Engineer: The target is the N-terminal cyclin domain of cdc13, the G2/mitotic-specific cyclin of Schizosaccharomyces pombe.

Its sequence is: DIFEYLNELEIETMPSPTYMDRQKELAWKMRGILTDWLIEVHSRFRLLPETLFLAVNIIDRFLSLRVCSLNKLQLVGIAALFIASKYEEVMCPSVQNFVYMADGGYDEEEILQAERYILRVLEFNLA

The starting design, a 76-residue minibinder, is: QNILEILEEAEDPEEGFREVKRLIRRIVGSRKSSIYKEALRLALQYLIAKSEGDEEEMEEVKEKLKAVIKRLEALQ

This is the structural model for those sequences.
């Protein structure tokens, strides 16, 4: 698959505009549902707009580089917002606040592991 | 060298990151500064390498942190 090969060549810093074509379980509608939910979390935590923008960028870049199952999409979203909060906010909400918003979907260890994995995939290149 | 000491001694990576961010913010004063964001990126990278036991990466990041810390000290 030519798109898998291009991912392995490390297309740095920009999300692919067509990455959803390479996803097996995802479509743009599901990204829309995720981003709508993230807007709700963002509002609840009173985060800065640049935090949400960075989180969406992280999600798009990650999904450009890795195939994600539908049942892990919310975890990617949560972890991306957590990473973005660490970079953009004076006071980043604790990981427990993100666990609470996941409402039983993921625990602290899963969010922290996703954080590390996403950061490794993006090579800590966030801005 | 308070920043490096916090990172090296941190047992809880989340608390270590918060402490370092507090110190860097006090020096720089702006979250939009490129040096602020570079310092945070390196601090996070160090703590993650430490949590994974990757001593080679820890040492590489530590050298980059030393350079950034010199630039931060010049602002004071």
């Amino acid at each position: 698959d030519i798109f898998e090969y291009l991912n392995e060549l490390e297309i740095e810093t920009m999300p692919s505009p067509t990455y959803m074509d390479r996803q097996k379980e995802l479509a743009w509608k599901m990204r829309g549902i995720l981003t709508d939910w993230l807007i709700e979390v963002h509002s609840r935590f009173r985060l800065l707009p640049e935090t949400l923008f960075l989180a969406v960028n992280i999600i798009d870049r990650f999904l450009s580089l890795r195939v994600c199952s539908l049942n892990k999409l919310q975890l990617v979203g949560i972890a991306a917002l957590f990473i973005a909060s660490k970079y953009e906010e004076v006071m980043c909400p604790s990981v427990q606040n993100f666990v609470y918003m996941a409402d039983g979907g993921y625990d602290e260890e899963e969010i922290l592991q996703a954080e590390r994995y996403i950061l490794r995939v993006l090579e800590f290149n966030l801005a | 060298q308070n920043i490096l000491e916090i990172l090296e001694e941190a047992e809880d990576p989340e608390e270590g990151f918060r402490e370092v961010k507090r110190l860097i913010r006090r020096i720089v004063g702006s979250r939009k500064s490129s040096i602020y964001k570079e310092a945070l990126r390196l601090a996070l990278q160090y703590l993650i390498a430490k949590s994974e036991g990757d001593e080679e990466e820890m040492e590489e990041v530590k050298e980059k942190l030393k350079a950034v810390i010199k630039r931060l000290e010049a602002l004071q």

Where does it sit?

Analyst: It lies across two target helices and their adjoining loops. There the target offers hydrophobic surface at Tyr87, Val90 and Phe124, along with the charges of Lys86, Glu88, Arg116 and Arg120. The binder faces them mainly with helices 2 and 3. All structures and outcomes here are predictions, not measurements, and may be mistaken. Each variant is compared with its parent, the best design so far.

Engineer: What happens with asparagine 2 to threonine and valine 68 to proline in the binder?

Analyst: Predicted affinity decreases, so the start remains the parent. Neither position has a steady target contact before or after. Proline may disturb helix 4, since it cannot donate a backbone hydrogen bond, but its effect is not isolated.

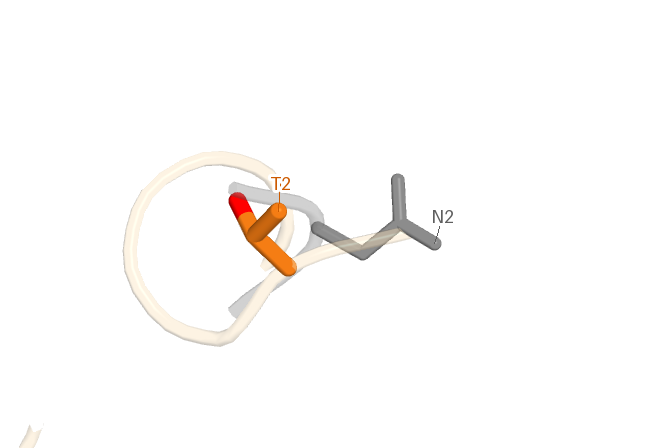
Asparagine 2 to threonine, with the old side chain gray and the new orange; target residues, blue in other close-ups, are too distant to appear. Throughout, dashed lines are the polar contacts of just the one model drawn; the discussion ignores those that don't recur across predictions.

Engineer: And glutamate 14 to glutamine with tyrosine 36 to glutamine?

Analyst: That variant ranks far lower. On helix 2, Gln14 trades a salt bridge with target Lys86 for a hydrogen bond, and touches target Phe82. On helix 3, position 36 loses a faint contact with target Tyr87. Either the lost charge or the lost ring could be responsible.

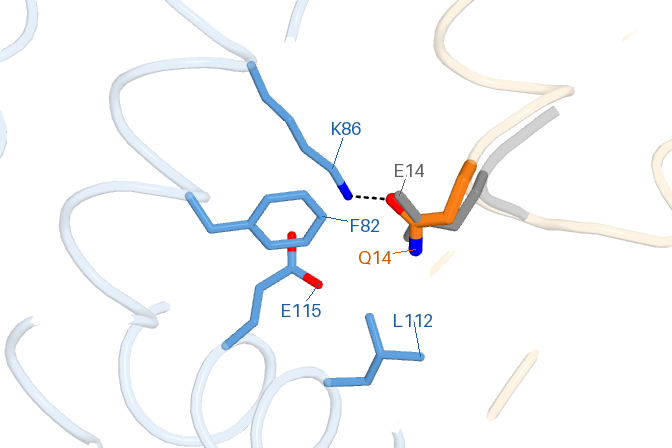
Glutamate 14 to glutamine, with target Phe82, Lys86, Leu112 and Glu115.

Engineer: What about arginine 41 to methionine, glutamine 45 to methionine and glutamate 52 to aspartate?

Analyst: Predicted affinity falls steeply, and the binder has no reliable placement. In the parent's helix 3, Arg41 lies against target Tyr87 and Phe124, Gln45 meets that same phenylalanine, and Glu52 pairs with target Arg120. The substitutions disturb that whole row, so none can be singled out.

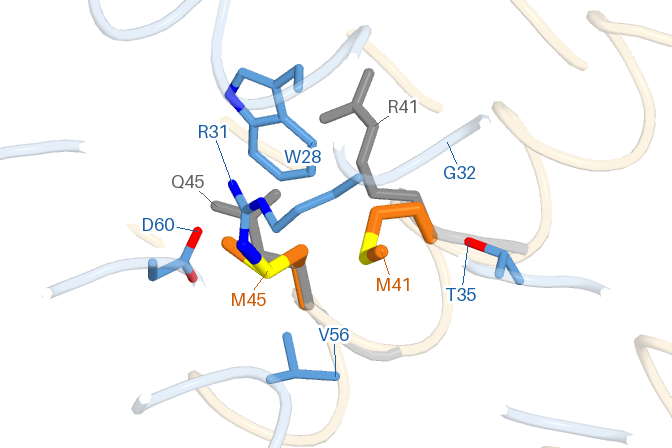
Arginine 41 and glutamine 45 to methionine, with the old binder overlaid on the new pose near target Trp28, Arg31 and Thr35.

Engineer: How does arginine 18 to glutamine fare alone?

Analyst: It ranks slightly higher and becomes the parent. Arg18, on helix 2, has no steady partner, whereas Gln18 hydrogen-bonds to the backbone of target Val90 and rests against target Met91. The shorter, neutral amide seems to suit this loop.

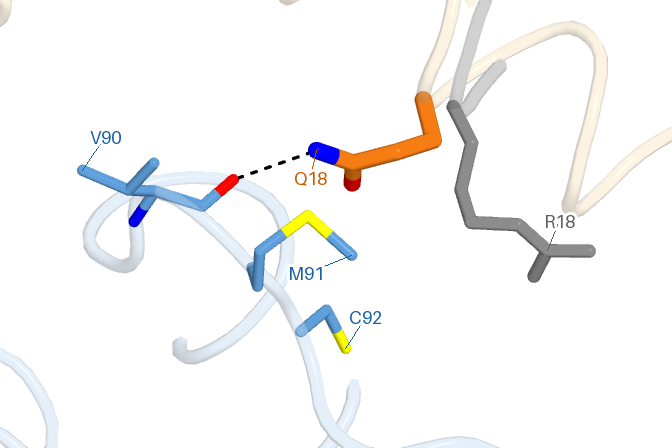
Arginine 18 to glutamine, with target Val90, Met91 and Cys92.

Engineer: Then lysine 37 to histidine with glutamine 45 to methionine?

Analyst: The ranking is about the same, so neither is kept. Binder Lys37 only grazes target Tyr87 and Ala127 in this parent, and His37 settles against that alanine. Met45 covers target Phe124 as glutamine does, so these helix 3 contacts change little.

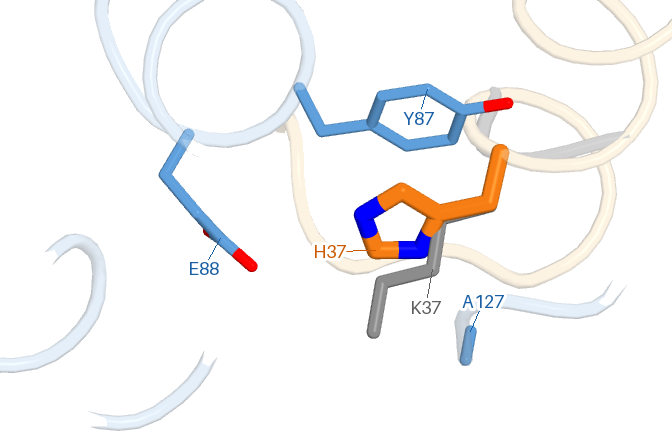
Lysine 37 to histidine, with target Tyr87, Glu88 and Ala127.

Engineer: What of glutamine 18 back to arginine, plus isoleucine 24 to methionine?

Analyst: It ranks far worse. Binder position 18 loses its contacts with target Val90 and Met91, but the glutamine brings only a slight gain on its own. That suggests Met24 also costs something. Neither side chain at 24 steadily touches the target, so the cause may lie in how helix 2 packs within the binder.

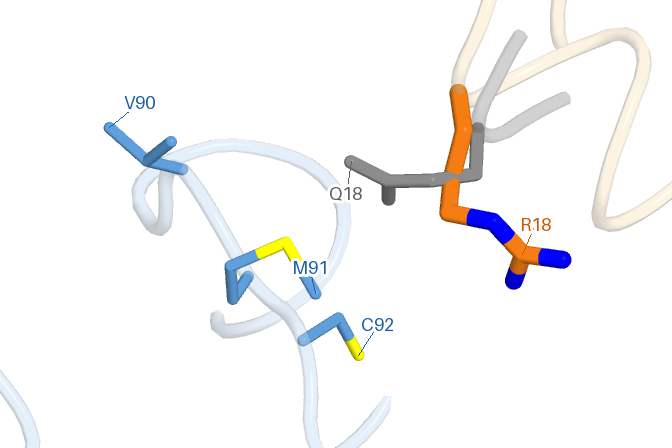
Glutamine 18 to arginine, with target Val90, Met91 and Cys92.

Engineer: Next is arginine 25 to alanine, arginine 41 to valine and glutamine 45 to leucine.

Analyst: Predicted affinity decreases sharply, leaving no trustworthy pose. The parent's Arg25 rests on target Val90, and its Arg41 and Gln45 on target Phe124. Alanine and valine may be too short to replace the arginines, though the new contacts are unknown.

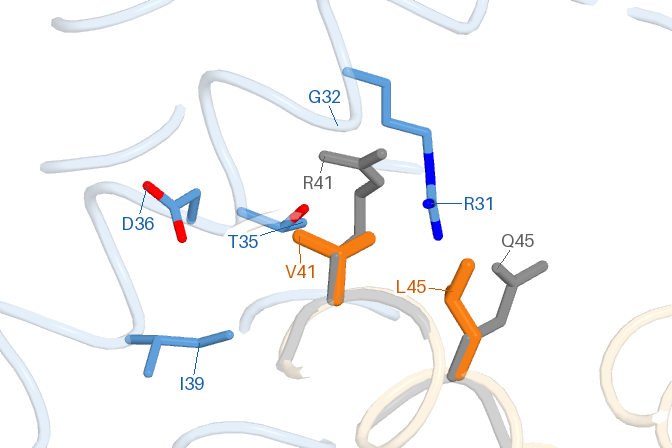
Arginine 41 to valine and glutamine 45 to leucine, with the old binder overlaid on the new pose near target Arg31, Thr35 and Ile39.

Engineer: And arginine 41 to asparagine with isoleucine 48 to leucine?

Analyst: This ranks far lower. Binder Asn41 still meets target Phe124, adding hydrogen bonds to its backbone and to target Tyr87. Leu48 keeps isoleucine's contacts with target Arg116 and Phe124. Those contacts do not explain the loss, although binder Gln18 also shifts from target Val90 and Met91 to the backbone of target Lys86.

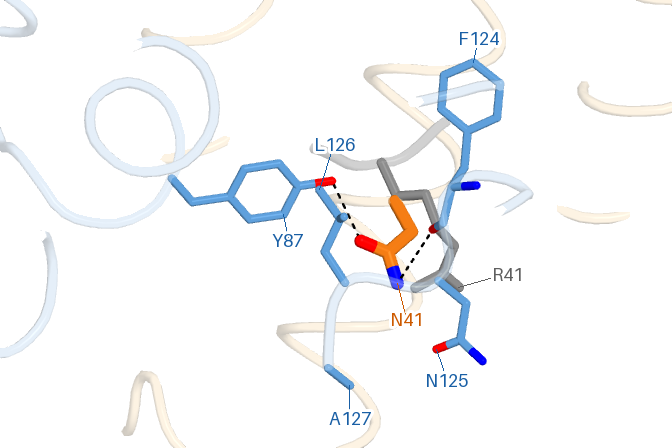
Arginine 41 to asparagine, with target Tyr87, Phe124 and Asn125.

Engineer: What does tyrosine 36 to alanine with glutamine 45 to leucine do?

Analyst: Predicted affinity falls a long way, and the placement becomes uncertain. The parent's Tyr36 merely brushes target Tyr87, while its Gln45 lies on target Phe124. Removing Tyr36 and introducing Leu45 each appear in an earlier large decrease, so both are suspect.

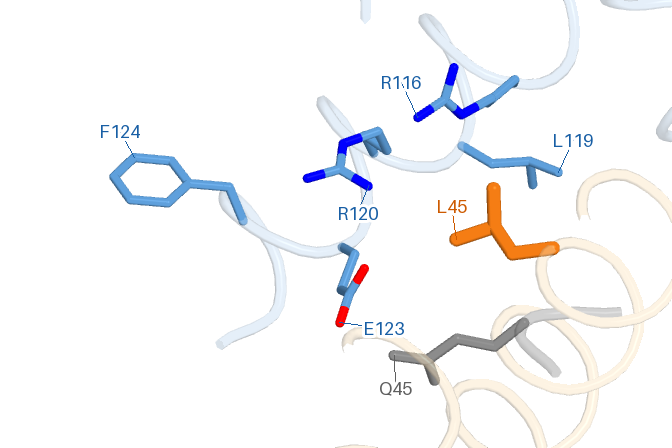
Glutamine 45 to leucine, with target Arg120, Glu123 and Phe124.

Engineer: What about lysine 37 to histidine by itself?

Analyst: Predicted affinity is essentially unchanged, and the parent stays. His37 again replaces glancing contacts with packing against target Ala127, and binder Lys32 gains a salt bridge to target Glu50, to no evident benefit. This also suggests Met45 is roughly neutral in the earlier pair.

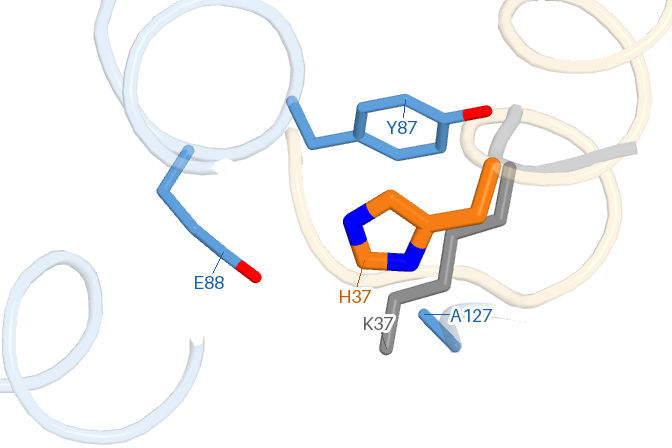
Lysine 37 to histidine, beside target Tyr87, Glu88 and Ala127.

Engineer: And arginine 31 to isoleucine with glutamine 45 to valine?

Analyst: The variant ranks worse. From a binder loop, Arg31 forms salt bridges with target Glu50 and Glu88 and a hydrogen bond to the latter's backbone. Isoleucine can do neither and only skims target Glu88 and Val90. Val45 still meets target Phe124, so the lost polar contacts are a plausible, unproven cause.

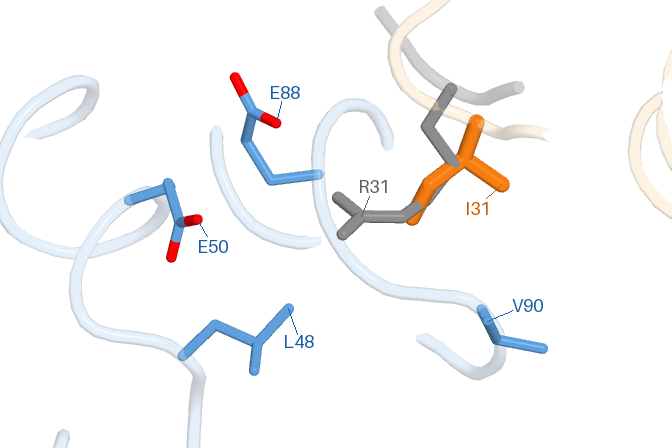
Arginine 31 to isoleucine, with target Leu48, Glu50, Glu88 and Val90.

Engineer: How about arginine 25 to phenylalanine, isoleucine 48 to glutamate and alanine 49 to glutamate?

Analyst: There is a large decrease in predicted affinity. Phe25 keeps the contact with target Val90. Binder Glu48 and Glu49 gain salt bridges to target Arg116 and Arg120, but binder Glu52 loses its own. Glu48 also puts a charge against target Leu119 and Phe124, near the negative target Glu115. Burial and repulsion may outweigh the new pairings.

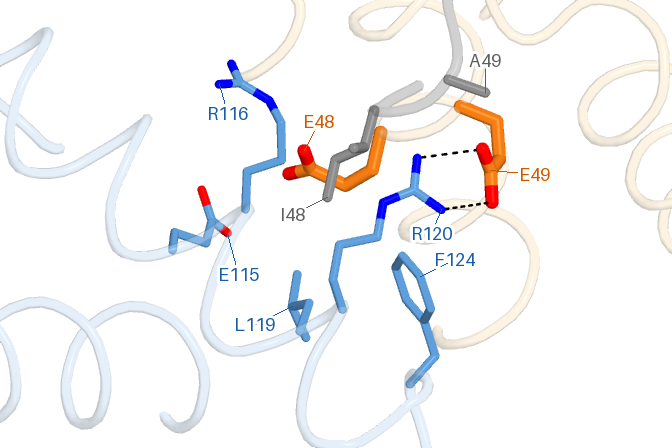
Isoleucine 48 and alanine 49 to glutamate, with target Glu115, Arg116, Arg120 and Phe124.

Engineer: What comes of leucine 40 to isoleucine?

Analyst: It ranks lower. On helix 3, Leu40 lightly touches target Lys86 and Tyr87, and Ile40 sits more fully against that tyrosine, while binder Gln18 loses target Met91. These small shifts give no clear explanation.

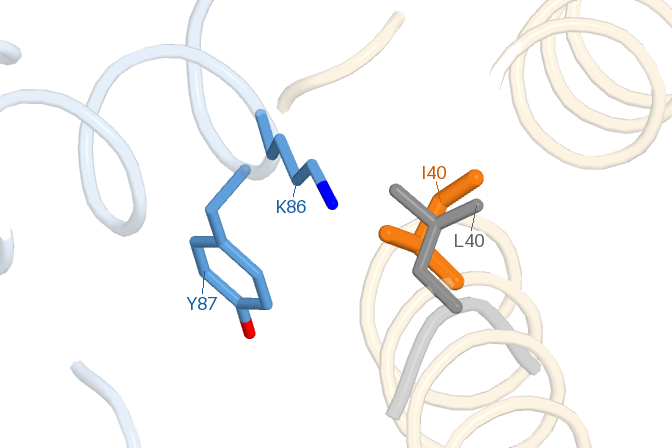
Leucine 40 to isoleucine, with target Lys86 and Tyr87.

Engineer: And arginine 25 to tyrosine with lysine 37 to histidine?

Analyst: Predicted affinity rises, and both substitutions enter the parent. Tyr25, on helix 2, takes over arginine's contact with target Val90. His37 now lies against target Tyr87 and hydrogen-bonds to its backbone, where lysine only grazes it. Since His37 alone is neutral, the gain probably comes from Tyr25 or from the two together.

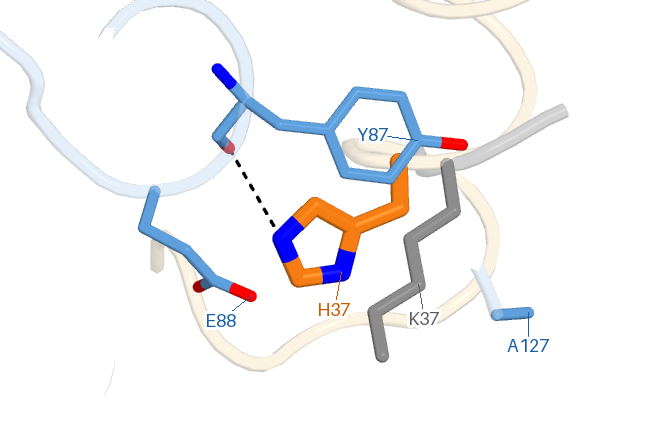
Lysine 37 to histidine, near target Tyr87, Glu88 and Ala127.

Engineer: What about glutamine 45 to methionine with isoleucine 48 to valine?

Analyst: It ranks better and is the new parent. Both positions keep their partners: target Phe124 for Met45, and target Arg116 and Phe124 for Val48. Binder Leu44 moves from target Leu119 onto the same phenylalanine, and binder Glu14 gains target Phe82 and Leu112. A smaller valine beside a flexible methionine may let helix 3 seat better, though valine is not tested alone.

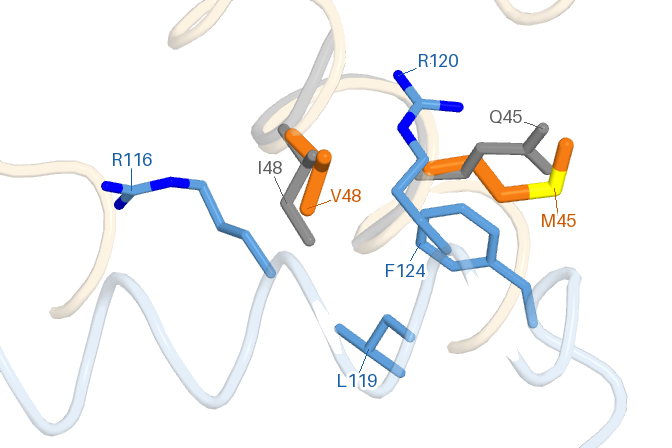
Isoleucine 48 to valine and glutamine 45 to methionine, with target Arg116, Leu119, Arg120 and Phe124.

Engineer: Then lysine 32 to threonine, isoleucine 35 to valine and alanine 39 to glycine?

Analyst: Predicted affinity increases slightly, and all three are kept. Position 32 is in a binder loop and the others in helix 3, with no steady target contact before or after. Any effect is presumably indirect: binder Phe17 gains target Tyr87, and binder Gln18 moves its hydrogen bond from the backbone of target Val90 to that of target Lys86.

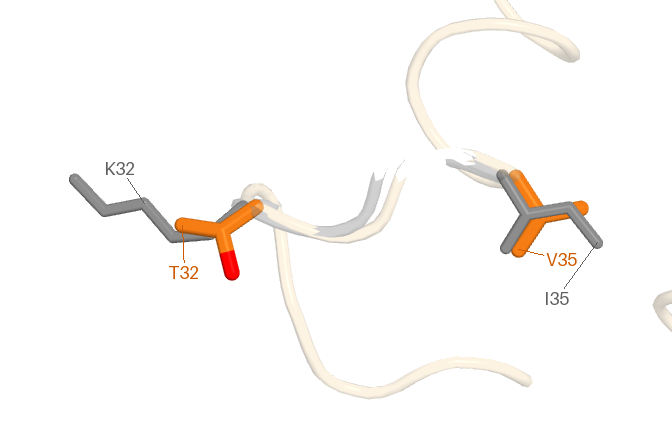
Lysine 32 to threonine and isoleucine 35 to valine, with the old binder overlaid on the new pose and no target residue near enough to draw.

Engineer: What happens with lysine 21 to tyrosine, arginine 31 to methionine and histidine 37 to glycine?

Analyst: The variant ranks far worse, with no dependable pose. In the parent, Lys21 hydrogen-bonds to the target backbone at Lys86, Tyr87 and Glu89, and Arg31 does so at target Glu88. Binder His37 bonds to target Tyr87 and packs against it. Replacing all three probably dismantles this network, though their separate shares are unknown.

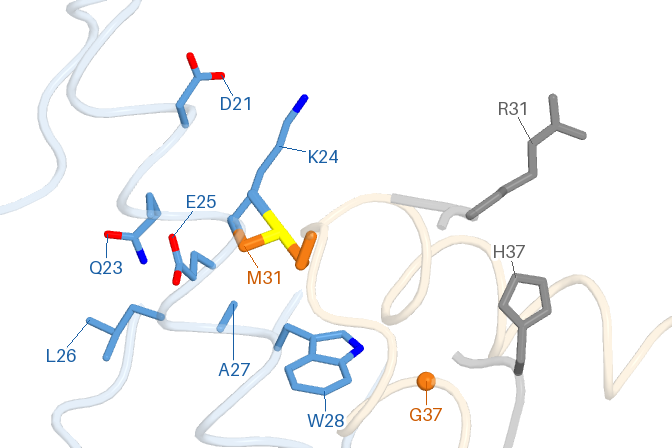
Arginine 31 to methionine and histidine 37 to glycine, with the old binder overlaid on the new pose near target Lys24, Glu25 and Trp28.

Engineer: And valine 20 to alanine with glutamate 56 to arginine?

Analyst: The ranking holds level, so the parent stays. These positions, on binder helices 2 and 4, have no steady target contact in either form, and the small shifts elsewhere appear to cancel.

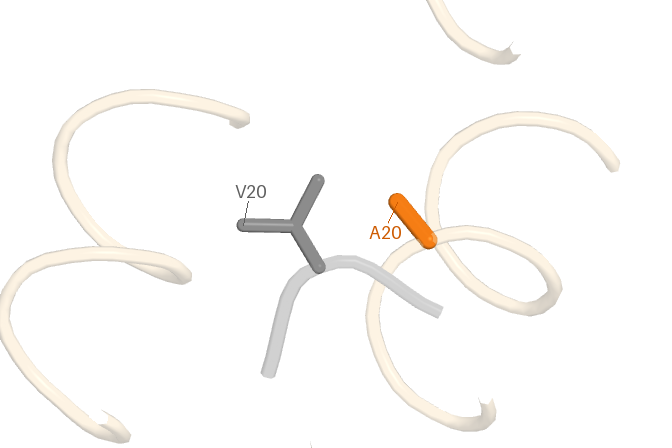
Valine 20 to alanine, with no target residue near enough to draw.

Engineer: How does leucine 40 to valine fare?

Analyst: Predicted affinity hardly moves, and leucine is retained. Both side chains rest against target Tyr87. Valine branches near the backbone just as isoleucine does, so branching alone is unlikely to explain isoleucine's lower rank, although the parents differ.

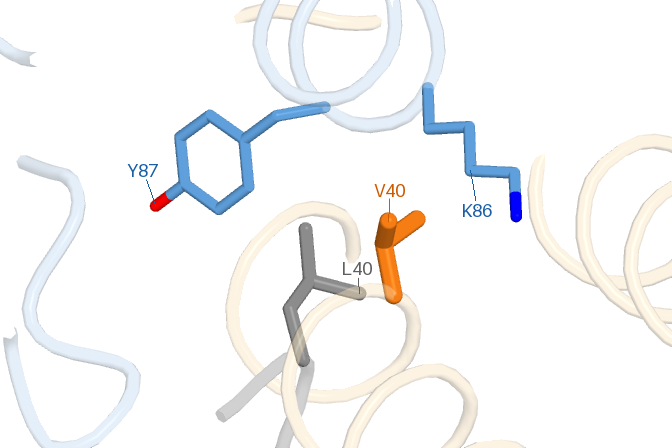
Leucine 40 to valine, with target Lys86 and Tyr87.

Engineer: Which design is best overall?

Analyst: The current parent, which carries Gln18, Tyr25, Thr32, Val35, His37, Gly39, Met45 and Val48. It ranks far higher than the start, and its interface is predicted with confidence.

Its sequence is: QNILEILEEAEDPEEGFQEVKRLIYRIVGSRTSSVYHEGLRLALMYLVAKSEGDEEEMEEVKEKLKAVIKRLEALQ

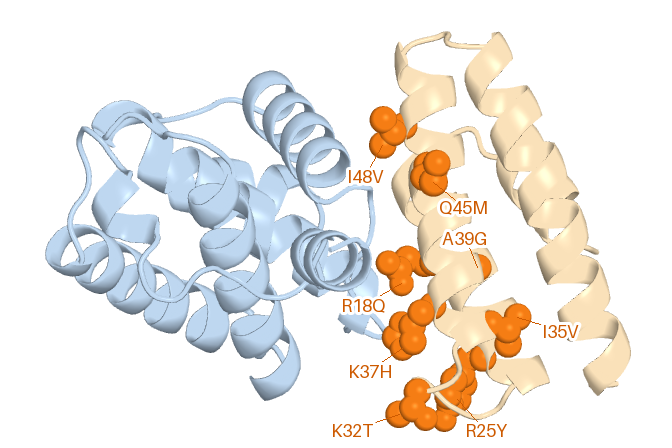
The whole final complex, with the target pale blue, the binder pale orange and side chains that differ from the start as orange spheres.

Engineer: So what does this target want from a binder?

Analyst: The predictions favor covering target Phe124 with binder Leu44, Met45, a compact Val48 and the long side chain of Arg41. Beside that patch, binder Glu52 pairs with target Arg116 and Arg120, and binder Glu57 with the latter. Target Tyr87 takes aromatic and aliphatic neighbors in binder Phe17, His37 and Leu40, with valine tolerated at 40. The target backbone from Lys86 to Glu89 suits hydrogen-bond donors at binder positions 18, 21 and 31, while binder Glu14 pairs with that lysine's charge. Tyrosine at binder position 25 is favored together with His37.

The predictions disfavor isoleucine at binder position 40. They also argue against replacing the binder's Arg41 or Tyr36, neutralizing its Glu14, stripping its donors, or adding Met24, Leu45, Glu48 or a helical proline, though these cautions come from combined substitutions. Extra salt bridges or hydrogen bonds do not by themselves ensure higher predicted affinity.